The target is a DUF6293 domain-containing protein from Sulfolobus, and the binder is a small helical protein of 85 residues.

Target sequence: MEKMLEDRYIKEDFWLSGAAKYLISLYRLGGESNARKLIDYMSEHYGTSHTSFYSLTPVLKEKGYIEVIEDGRKKIVKLTDKGKKIAEKLSQFADEL

Starting binder, the first template: MKSKIIEAAEILSEIYPEGDDKKNPKEVKEEAQEALEEKGIEVSSDDLSKEEAEKLVDKAEKMDDKKLFQRVAQYLALVYAGLNQ

Predicted structure:
Amino acid sequence: MEKMLEDRYIKEDFWLSGAAKYLISLYRLGGESNARKLIDYMSEHYGTSHTSFYSLTPVLKEKGYIEVIEDGRKKIVKLTDKGKKIAEKLSQFADEL
Amino acid sequence: MKSKIIEAAEILSEIYPEGDDKKNPKEVKEEAQEALEEKGIEVSSDDLSKEEAEKLVDKAEKMDDKKLFQRVAQYLALVYAGLNQ
Repeated sequence: MEKMLEDRYIKEDFWLSGAAKYLISLYRLGGESNARKLIDYMSEHYGTSHTSFYSLTPVLKEKGYIEVIEDGRKKIVKLTDKGKKIAEKLSQFADEL
Repeated sequence: MKSKIIEAAEILSEIYPEGDDKKNPKEVKEEAQEALEEKGIEVSSDDLSKEEAEKLVDKAEKMDDKKLFQRVAQYLALVYAGLNQ
């Protein structure tokens, strides 16, 4: 049972990179999400670690795919227009396939 | 009209590989080769040039096969990113 679940996650990782999973997850959450909700979503659907999430965030921000808005103790992650276009295509590929 | 496999590979190569979810390049290559060979498409065991990989895309896209699409797109992404060993 547990081995079969691990095999399923391995197949998903084999197809999509961590950054692709990040952008798809944020897109499916409506294009904007607090960081905690996004981390939980990625962990549940892709098995993404908290370490991986925090390492990807600055890279995706630097490349212009996301914005990070800090309002006191809250951290909000939002797709840019560039990020939305890429996430739409990635989500389409994932759904078609 | 740009191929959907090429478009996917270009996007994936721009953001690939990242984080602790990094793919093993040799496993990616082997999975793509296996999927192509299942469809009767012979693939060299050596490193592919960009042009050679793109010829494989044309053949793969005509098969209209989901698994083949995924494997070839991921492999071409490695070739574009220079991660192909």

Every structure and every binding effect described here is a computational prediction, not a laboratory measurement.

The first design makes the swap Pro17→Val, in the loop that follows the binder's first helix. In the template, Pro17 has no steady contact with the target. The swap is strongly favored by the calculation, so Val17 is carried forward into a new template. Val17 now rests against the target's Leu56 and Val59, and the binder shifts its position on the surface. Nearby, the binder's Asp20 gains hydrogen bonds to the backbone of Gly18 and Ala19, while Lys23, Glu31 and Gln74 lose contact with Phe14. A likely reason for the gain is that an apolar side chain now meets an apolar patch, though the shift in position may contribute too.

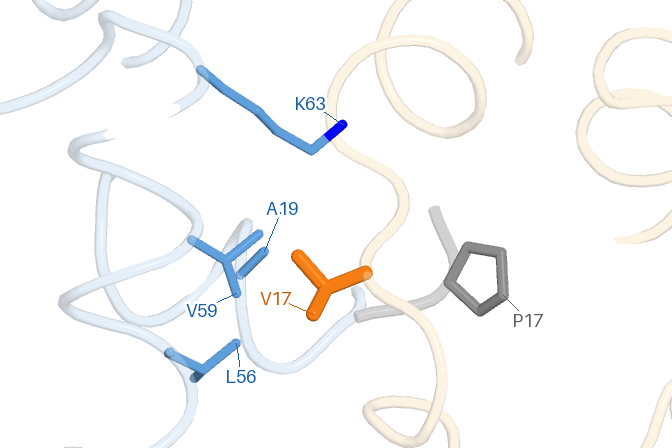
Pro17→Val in close-up, with the old side chain in gray, the new one in orange and the target's Ala19, Leu56, Val59 and Lys63 in blue. Only one of the repeated predictions is pictured each time, with dashes for its possible hydrogen bonds; the text counts only contacts that most of the models share.

The next design tries Glu14→Phe, near the end of the first helix. Glu14 lies close to the target's Lys63, Tyr65, Lys82 and Ile86, touching each only lightly. The swap is predicted to weaken binding by a large margin, and it is dropped, as is any swap that falls short of the template. With Phe14 in the binder, the model no longer settles on a reliable docked arrangement, so there are no new contacts to read. Phenylalanine has no charge to offer the two lysines, which probably counts against it.

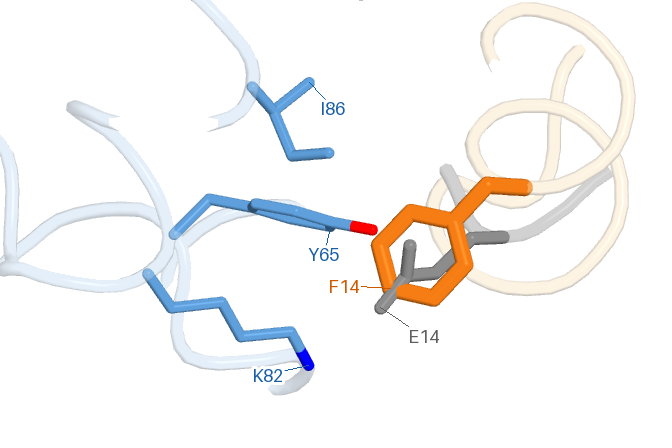
Glu14→Phe in the binder, shown with the target's Tyr65, Lys82 and Ile86.

Asp20→Tyr comes next, in the same loop as Val17. Asp20 makes hydrogen bonds to the backbone of the target's Gly18 and Ala19, and also touches Gly18 and Leu56. The swap underperforms the template in silico, and Asp20 stays. Tyr20 reaches only Ser17, although the binder's Ile15 picks up a contact with Leu90. The loss of both hydrogen bonds is the likely cost.

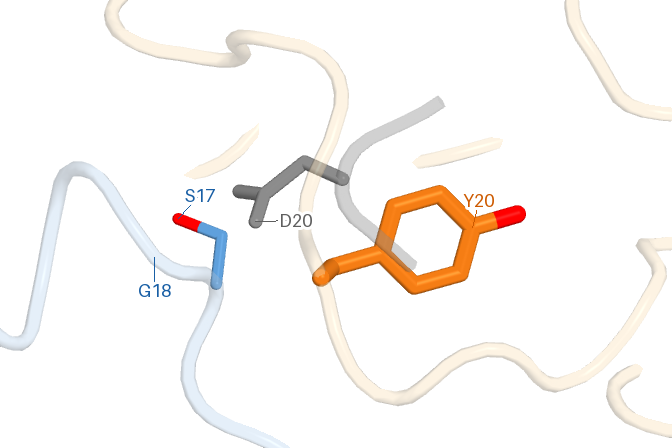
Asp20→Tyr in the binder, shown with the target's Ser17 and Gly18.

Ile15→Phe enlarges an apolar residue near the end of the first helix. Ile15 nestles among the target's Ala19, Ala20, Leu23 and Tyr65. The design is expected to reduce affinity substantially, and the template keeps Ile15. Phe15 gains Ile86 and Leu90 but gives up Ala20, and Val17 loses its contact with Leu56. More apolar contact does not help here, perhaps because the bulkier ring fits poorly in a space that suits isoleucine.

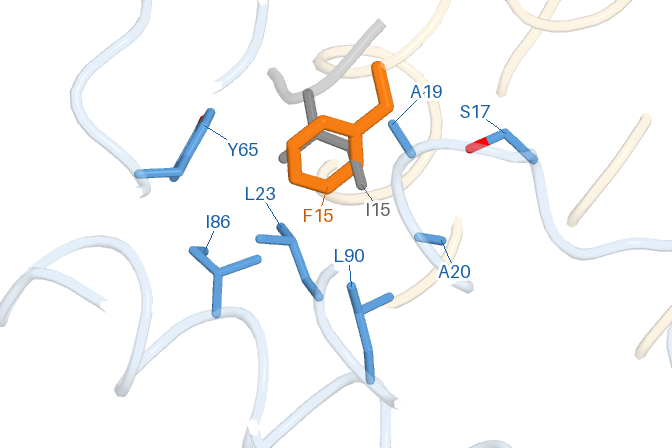
Ile15→Phe in the binder, shown with the target's Ser17, Ala19, Ala20, Leu23, Tyr65, Ile86 and Leu90.

Tyr16→Glu sits at the start of the loop, where Tyr16 only brushes the target's Lys63. The swap is disfavored by the calculation, and the tyrosine is retained. Glu16 still grazes Lys63 and now Ser17 as well. Elsewhere, Asp20 lets go of Leu56 and Gln70 loses a hydrogen bond to the backbone of Leu97, while Leu12 gains Leu90 and Lys23 gains Phe14. A negative charge near a lysine might have been expected to help, so the contacts do not clearly explain this result.

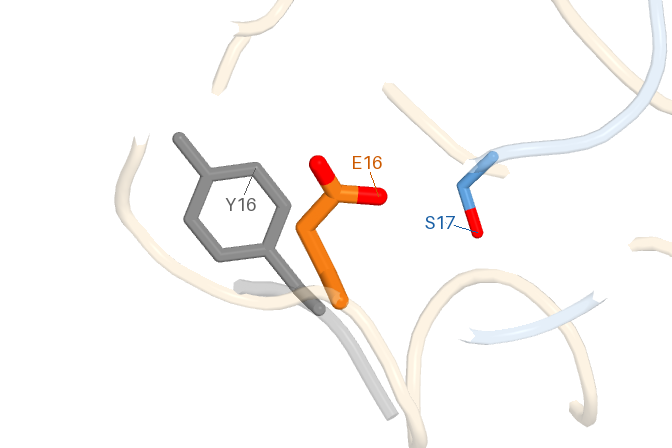
Tyr16→Glu in the binder, shown with the target's Ser17.

Gln70→Tyr moves to the binder's fourth helix. Gln70 lies against the target's Trp15 and makes a hydrogen bond to the backbone of Leu97. The design is predicted to diminish binding, and the template is unchanged. Tyr70 keeps Trp15, adds Phe14, and trades the bond at Leu97 for one to the backbone of Phe14. Since the contacts look at least as numerous, the bulk of the new ring may be the problem, but this is uncertain.

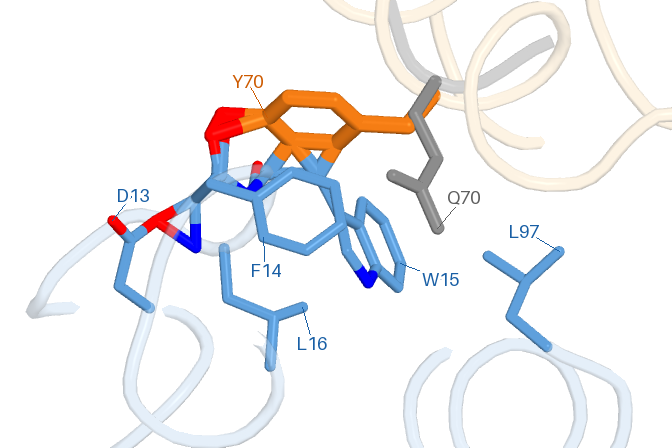
Gln70→Tyr in the binder, shown with the target's Asp13, Phe14, Trp15, Leu16 and Leu97.

Ala8→Glu places an acid in the first helix, where the small Ala8 touches the target's Trp15 and Phe93. The swap is expected to reduce affinity, and Ala8 remains. Glu8 keeps Phe93 but not Trp15, and the whole binder shifts. Leu12 also loses Trp15, and Gln70 loses its bond to the backbone of Leu97, though Glu14 now touches Tyr65. A larger, charged side chain is probably ill suited to a spot between two aromatic residues.

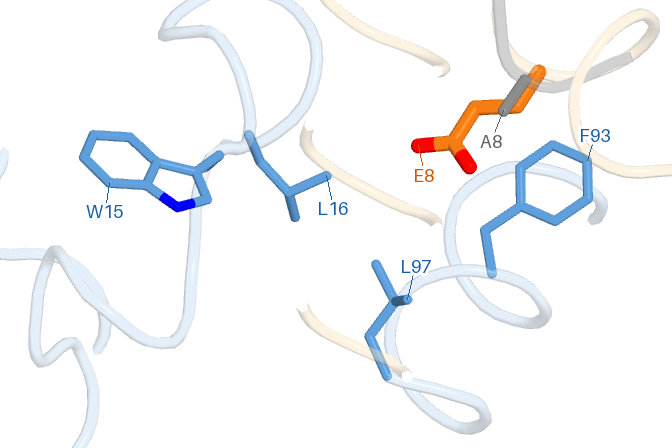
Ala8→Glu in the binder, shown with the target's Trp15, Leu16, Phe93 and Leu97.

Glu7→Lys reverses a charge one position earlier in the helix. Glu7 forms a salt bridge with the target's Lys89 and leans on Phe93. The design underperforms in silico, and the glutamate is kept. Lys7 merely grazes Phe93, and the salt bridge is gone; a new contact between Glu14 and Tyr65 does not make up for it. Two positive charges facing each other would be expected to repel.

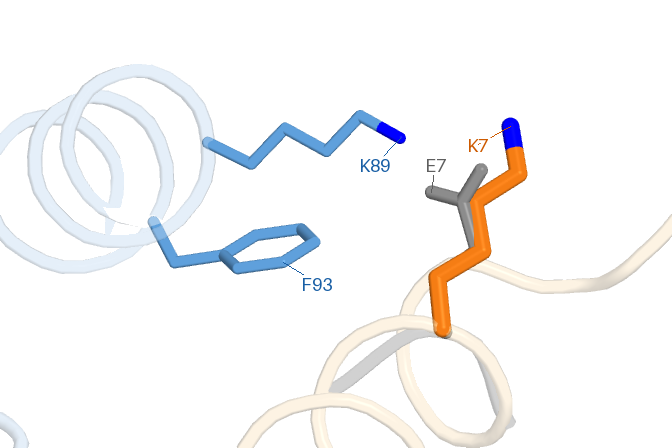
Glu7→Lys in the binder, shown with the target's Lys89 and Phe93.

Val17→Leu returns to the loop position already changed from proline. Val17 touches the target's Leu56 and Val59. The calculation disfavors the longer side chain, so Val17 stays. Leu17 holds Val59 and reaches Ala19 and Lys63, but it loses Leu56, as does Asp20, and Gln70 gives up its bond to the backbone of Leu97. The likely lesson is one of size: valine seems to match this patch better than its larger relative.

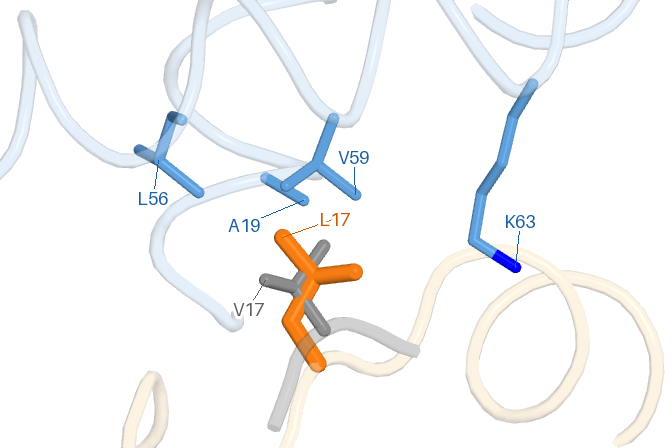
Val17→Leu in the binder, shown with the target's Ala19, Leu56, Val59 and Lys63.

Gln74→Phe lies in the fourth helix. Gln74 rests on the target's Trp15 and makes a hydrogen bond to that residue's backbone. The swap is predicted to weaken binding, and the template holds. Phe74 still sits against Trp15, but it has no polar group with which to replace the hydrogen bond, which probably accounts for the loss.

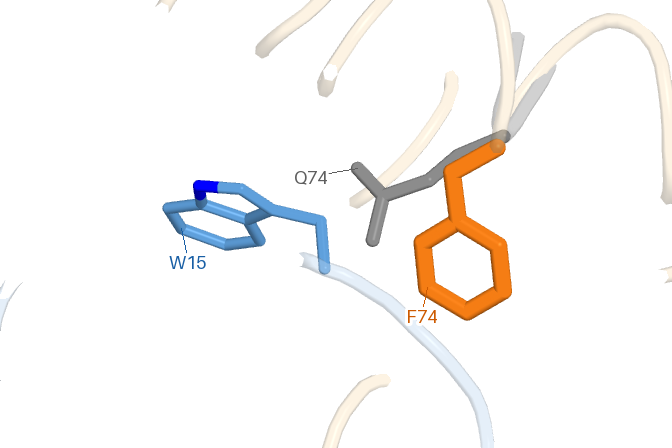
Gln74→Phe in the binder, shown with the target's Trp15.

Leu12→Asn puts a polar side chain in the middle of the first helix, where Leu12 presses on the target's Trp15. The design is expected to reduce affinity sharply, and Leu12 is restored. The model finds no dependable docked position for the binder with Asn12, so no new contacts can be described. Swapping an apolar side chain for a polar one beside a large aromatic residue is the probable fault.

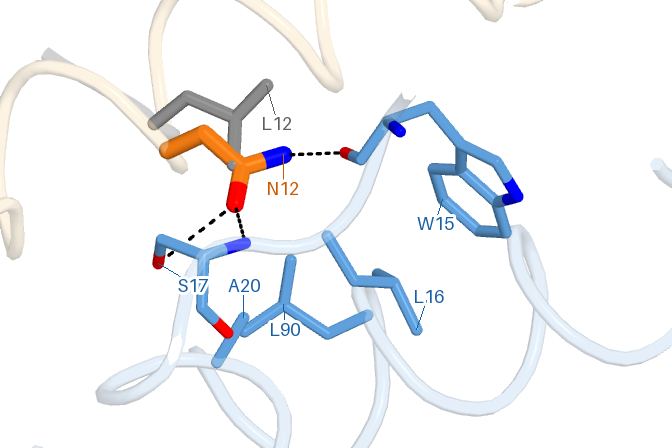
Leu12→Asn in the binder, shown with the target's Trp15, Leu16, Ser17, Ala20 and Leu90.

Lys4→Arg keeps the positive charge near the start of the first helix, where Lys4 forms a salt bridge with the target's Glu96. The swap is predicted to boost binding by a large margin, and Arg4 joins Val17 in the template. Arg4 keeps the salt bridge and also lies against Phe93. Further along, Lys23 gains a hydrogen bond to the backbone of Phe14 and Phe69 gains Phe93, while Gln70 loses its bond to the backbone of Leu97. Arginine's larger side chain can probably serve the acid and the aromatic residue together.

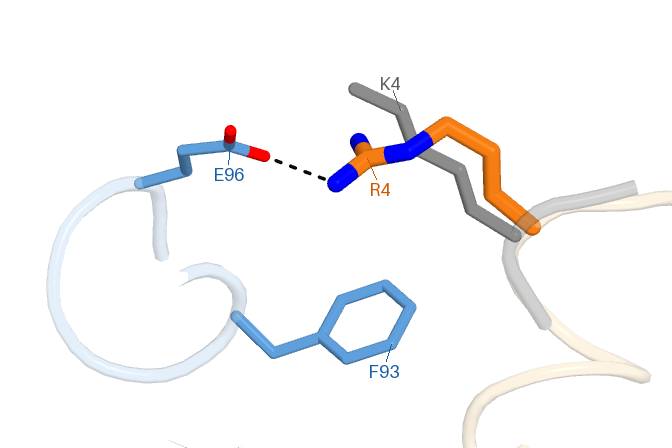
Lys4→Arg in the binder, shown with the target's Phe93 and Glu96.

Glu14→Thr tests the end of the first helix again, this time with a small polar residue. In the current template, Glu14 makes a hydrogen bond to the target's Tyr65. The design falls far behind the template in silico, and the glutamate stays. Thr14 meets Tyr65 only through its own backbone. Three contacts vanish elsewhere: the bond from Tyr16's backbone to Lys63, Asp20's touch on Leu56, and Lys23's bond to the backbone of Phe14. As with phenylalanine, the acid's charge is lost near the target's lysines, a likely part of the cost.

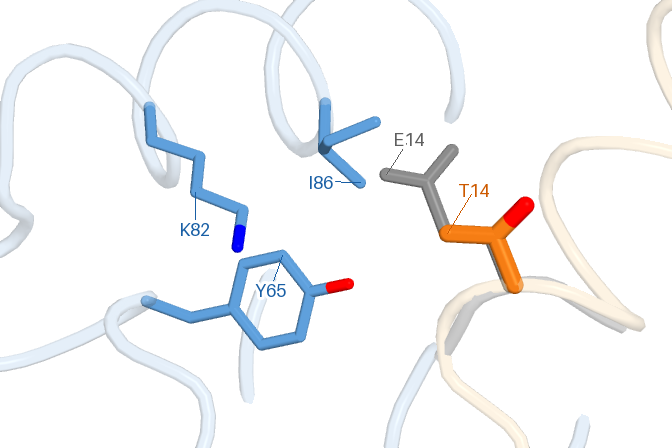
Glu14→Thr in the binder, shown with the target's Tyr65, Lys82 and Ile86.

Val28→Arg is in the second helix, where Val28 has no steady contact with the target. The swap is strongly disfavored by the calculation, and Val28 remains. Arg28 does make a hydrogen bond to the backbone of Phe14, and Ile11 and Gln70 gain contacts with Phe93 and the backbone of Leu97. Yet Lys23 loses its own bond to the backbone of Phe14, Tyr16 loses Lys63, and Asp20 loses Leu56. The new bond may simply displace contacts that matter more.

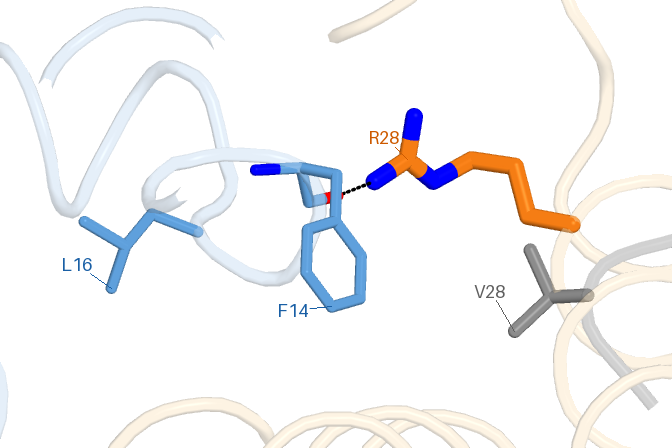
Val28→Arg in the binder, shown with the target's Phe14 and Leu16.

Ile15→Val trims the residue that was earlier enlarged to phenylalanine. Ile15 still touches the target's Ala19, Ala20, Leu23 and Tyr65. The smaller side chain is predicted to weaken binding greatly, and isoleucine is kept. Val15 holds Leu23 and Tyr65 but misses both alanines. Asp20 also loses Leu56 and Ala73 loses Trp15, despite a gain between Ile11 and Phe93. Valine is probably too short to fill the space.

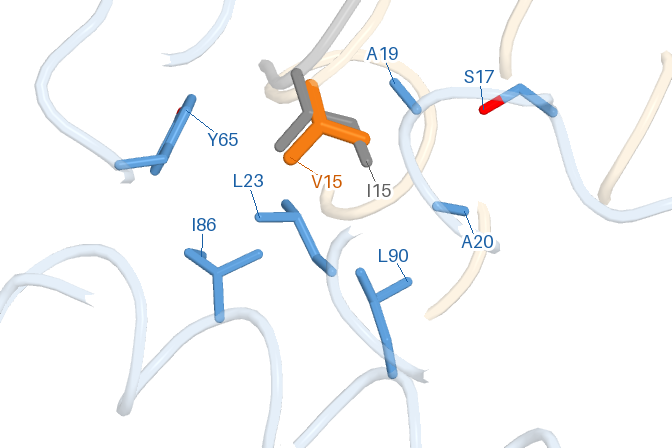
Ile15→Val in the binder, shown with the target's Ser17, Ala19, Ala20, Leu23, Tyr65, Ile86 and Leu90.

Gln74→Leu offers another apolar choice in the fourth helix. Gln74 now makes its hydrogen bond to the backbone of the target's Phe14, while still lying on Trp15. The swap underperforms the template, and Gln74 stays. Leu74 touches both Phe14 and Trp15 but cannot replace the bond. As with phenylalanine here, apolar contact seems not to repay the lost polar one.

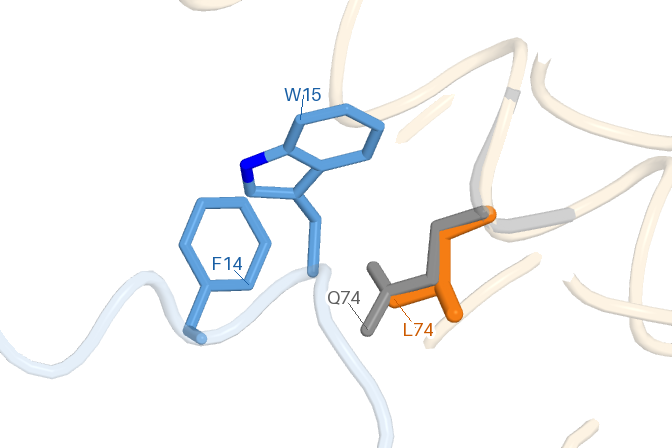
Gln74→Leu in the binder, shown with the target's Phe14 and Trp15.

Arg71→Tyr replaces a charged residue that lies against the target's Phe14. The design is expected to reduce affinity markedly, and Arg71 is retained. Tyr71 still touches Phe14, but Lys23 loses its hydrogen bond to that residue's backbone. This one lost bond may contribute, though the contacts hardly explain so large a drop.

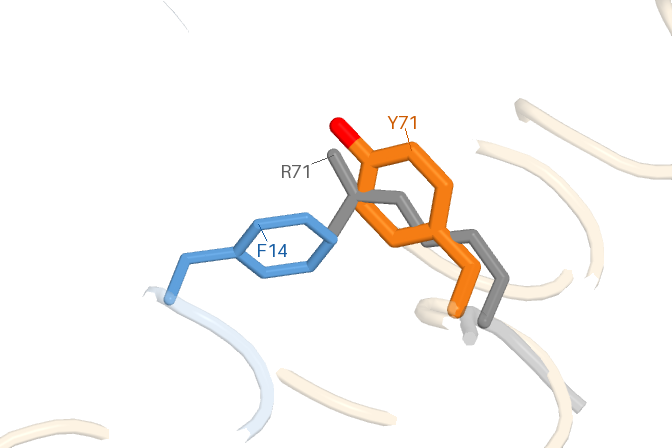
Arg71→Tyr in the binder, shown with the target's Phe14.

Gln70→Tyr is tried again, now with Arg4 present. Here Gln70 makes a hydrogen bond to the backbone of the target's Glu12 and touches Phe14 and Trp15. The swap is disfavored once more, this time heavily, and glutamine stays. Tyr70 adds Leu97 and a hydrogen bond to Trp15 but loses the one at Glu12. Around it, Lys23 loses its bond to the backbone of Phe14, Ala73 loses Trp15, and Asp20 exchanges Leu56 for Ser17, while Gln74 bonds to the backbone of Trp15. The bulkier ring probably disturbs its neighbors more than it helps.

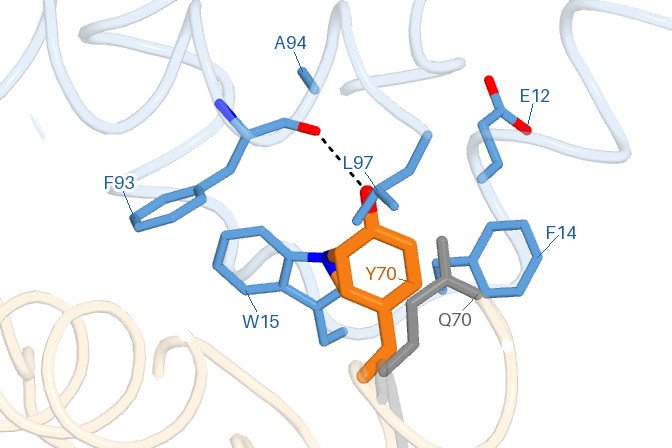
Gln70→Tyr in the binder that carries Arg4, shown with the target's Glu12, Phe14, Trp15, Phe93, Ala94 and Leu97.

Asp20→Gly removes the side chain that bonds to the backbone of the target's Gly18 and Ala19 and touches Gly18 and Leu56. The design is predicted to diminish binding severely, and Asp20 remains. Gly20 only skims Gly18 and Leu56. The neighboring Asp21 picks up a bond to the backbone of Gly18, and Phe69 gains Trp15, but Tyr16 loses Lys63 and Gln70 loses Phe14. Glycine has no side chain with which to make the lost bonds, the likely reason for the drop.

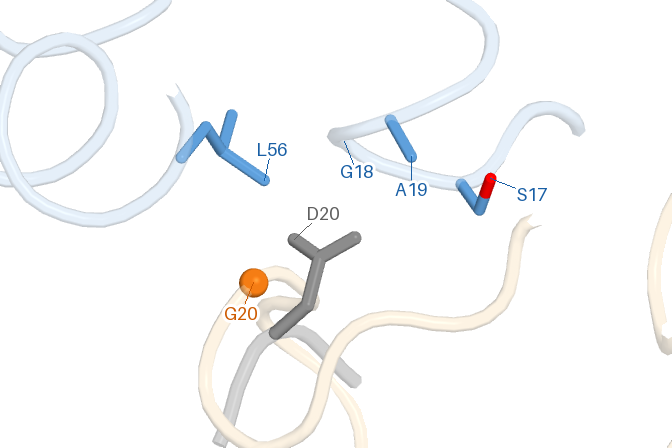
Asp20→Gly in the binder, shown with the target's Ser17, Gly18, Ala19 and Leu56.

The best design overall is therefore the template carrying Pro17→Val + Lys4→Arg, which is predicted to bind far more strongly than the starting binder.

Best design: MKSRIIEAAEILSEIYVEGDDKKNPKEVKEEAQEALEEKGIEVSSDDLSKEEAEKLVDKAEKMDDKKLFQRVAQYLALVYAGLNQ

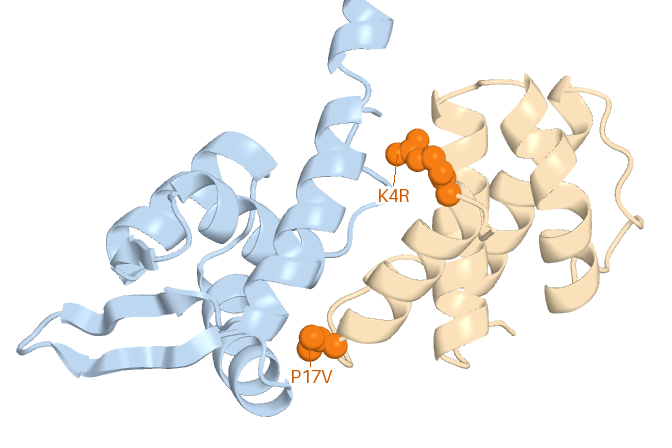
The whole complex, with the target in pale blue, the binder in pale orange, and the side chains that differ from the starting binder as orange spheres.

Taken together, the predictions favor a binder that matches this target's mix of charged, apolar and aromatic surface position by position. Along the first helix, position 4 wants a positive charge for the target's Glu96, and arginine is favored over lysine, probably because it also covers Phe93. Position 7 wants an acid opposite Lys89, and a lysine there is best avoided. Position 8 favors a small, uncharged residue beside Trp15 and Phe93, and position 12 an apolar one against Trp15. Position 14 favors glutamate, near Tyr65 and two lysines; neither an aromatic nor a small polar residue replaces it. Position 15 is sensitive to size: isoleucine is preferred to both the larger phenylalanine and the smaller valine.

In the loop, valine at position 17 suits the patch of Leu56 and Val59 better than proline or leucine. Asp20 should keep its bonds to the backbone of Gly18 and Ala19. Tyrosine is preferred to glutamate at position 16, for reasons the contacts leave open.

On the fourth helix, the predictions favor glutamine at positions 70 and 74, where side chains can both touch the aromatic residues and bond to the target's backbone. Tyrosine at 70 and apolar residues at 74 are disfavored. Arg71 is preferred to tyrosine beside Phe14, though the reason is unclear.

Two cautions remain. A new contact is not always a gain, as Val28→Arg shows, because it can come with losses nearby. And Ile11, Lys23, Lys66 and Phe69 also touch the target but were never changed, so their importance is untested. Lys23 deserves particular care: its bond to the backbone of Phe14 disappears in several of the weaker designs, although other changes accompany each loss.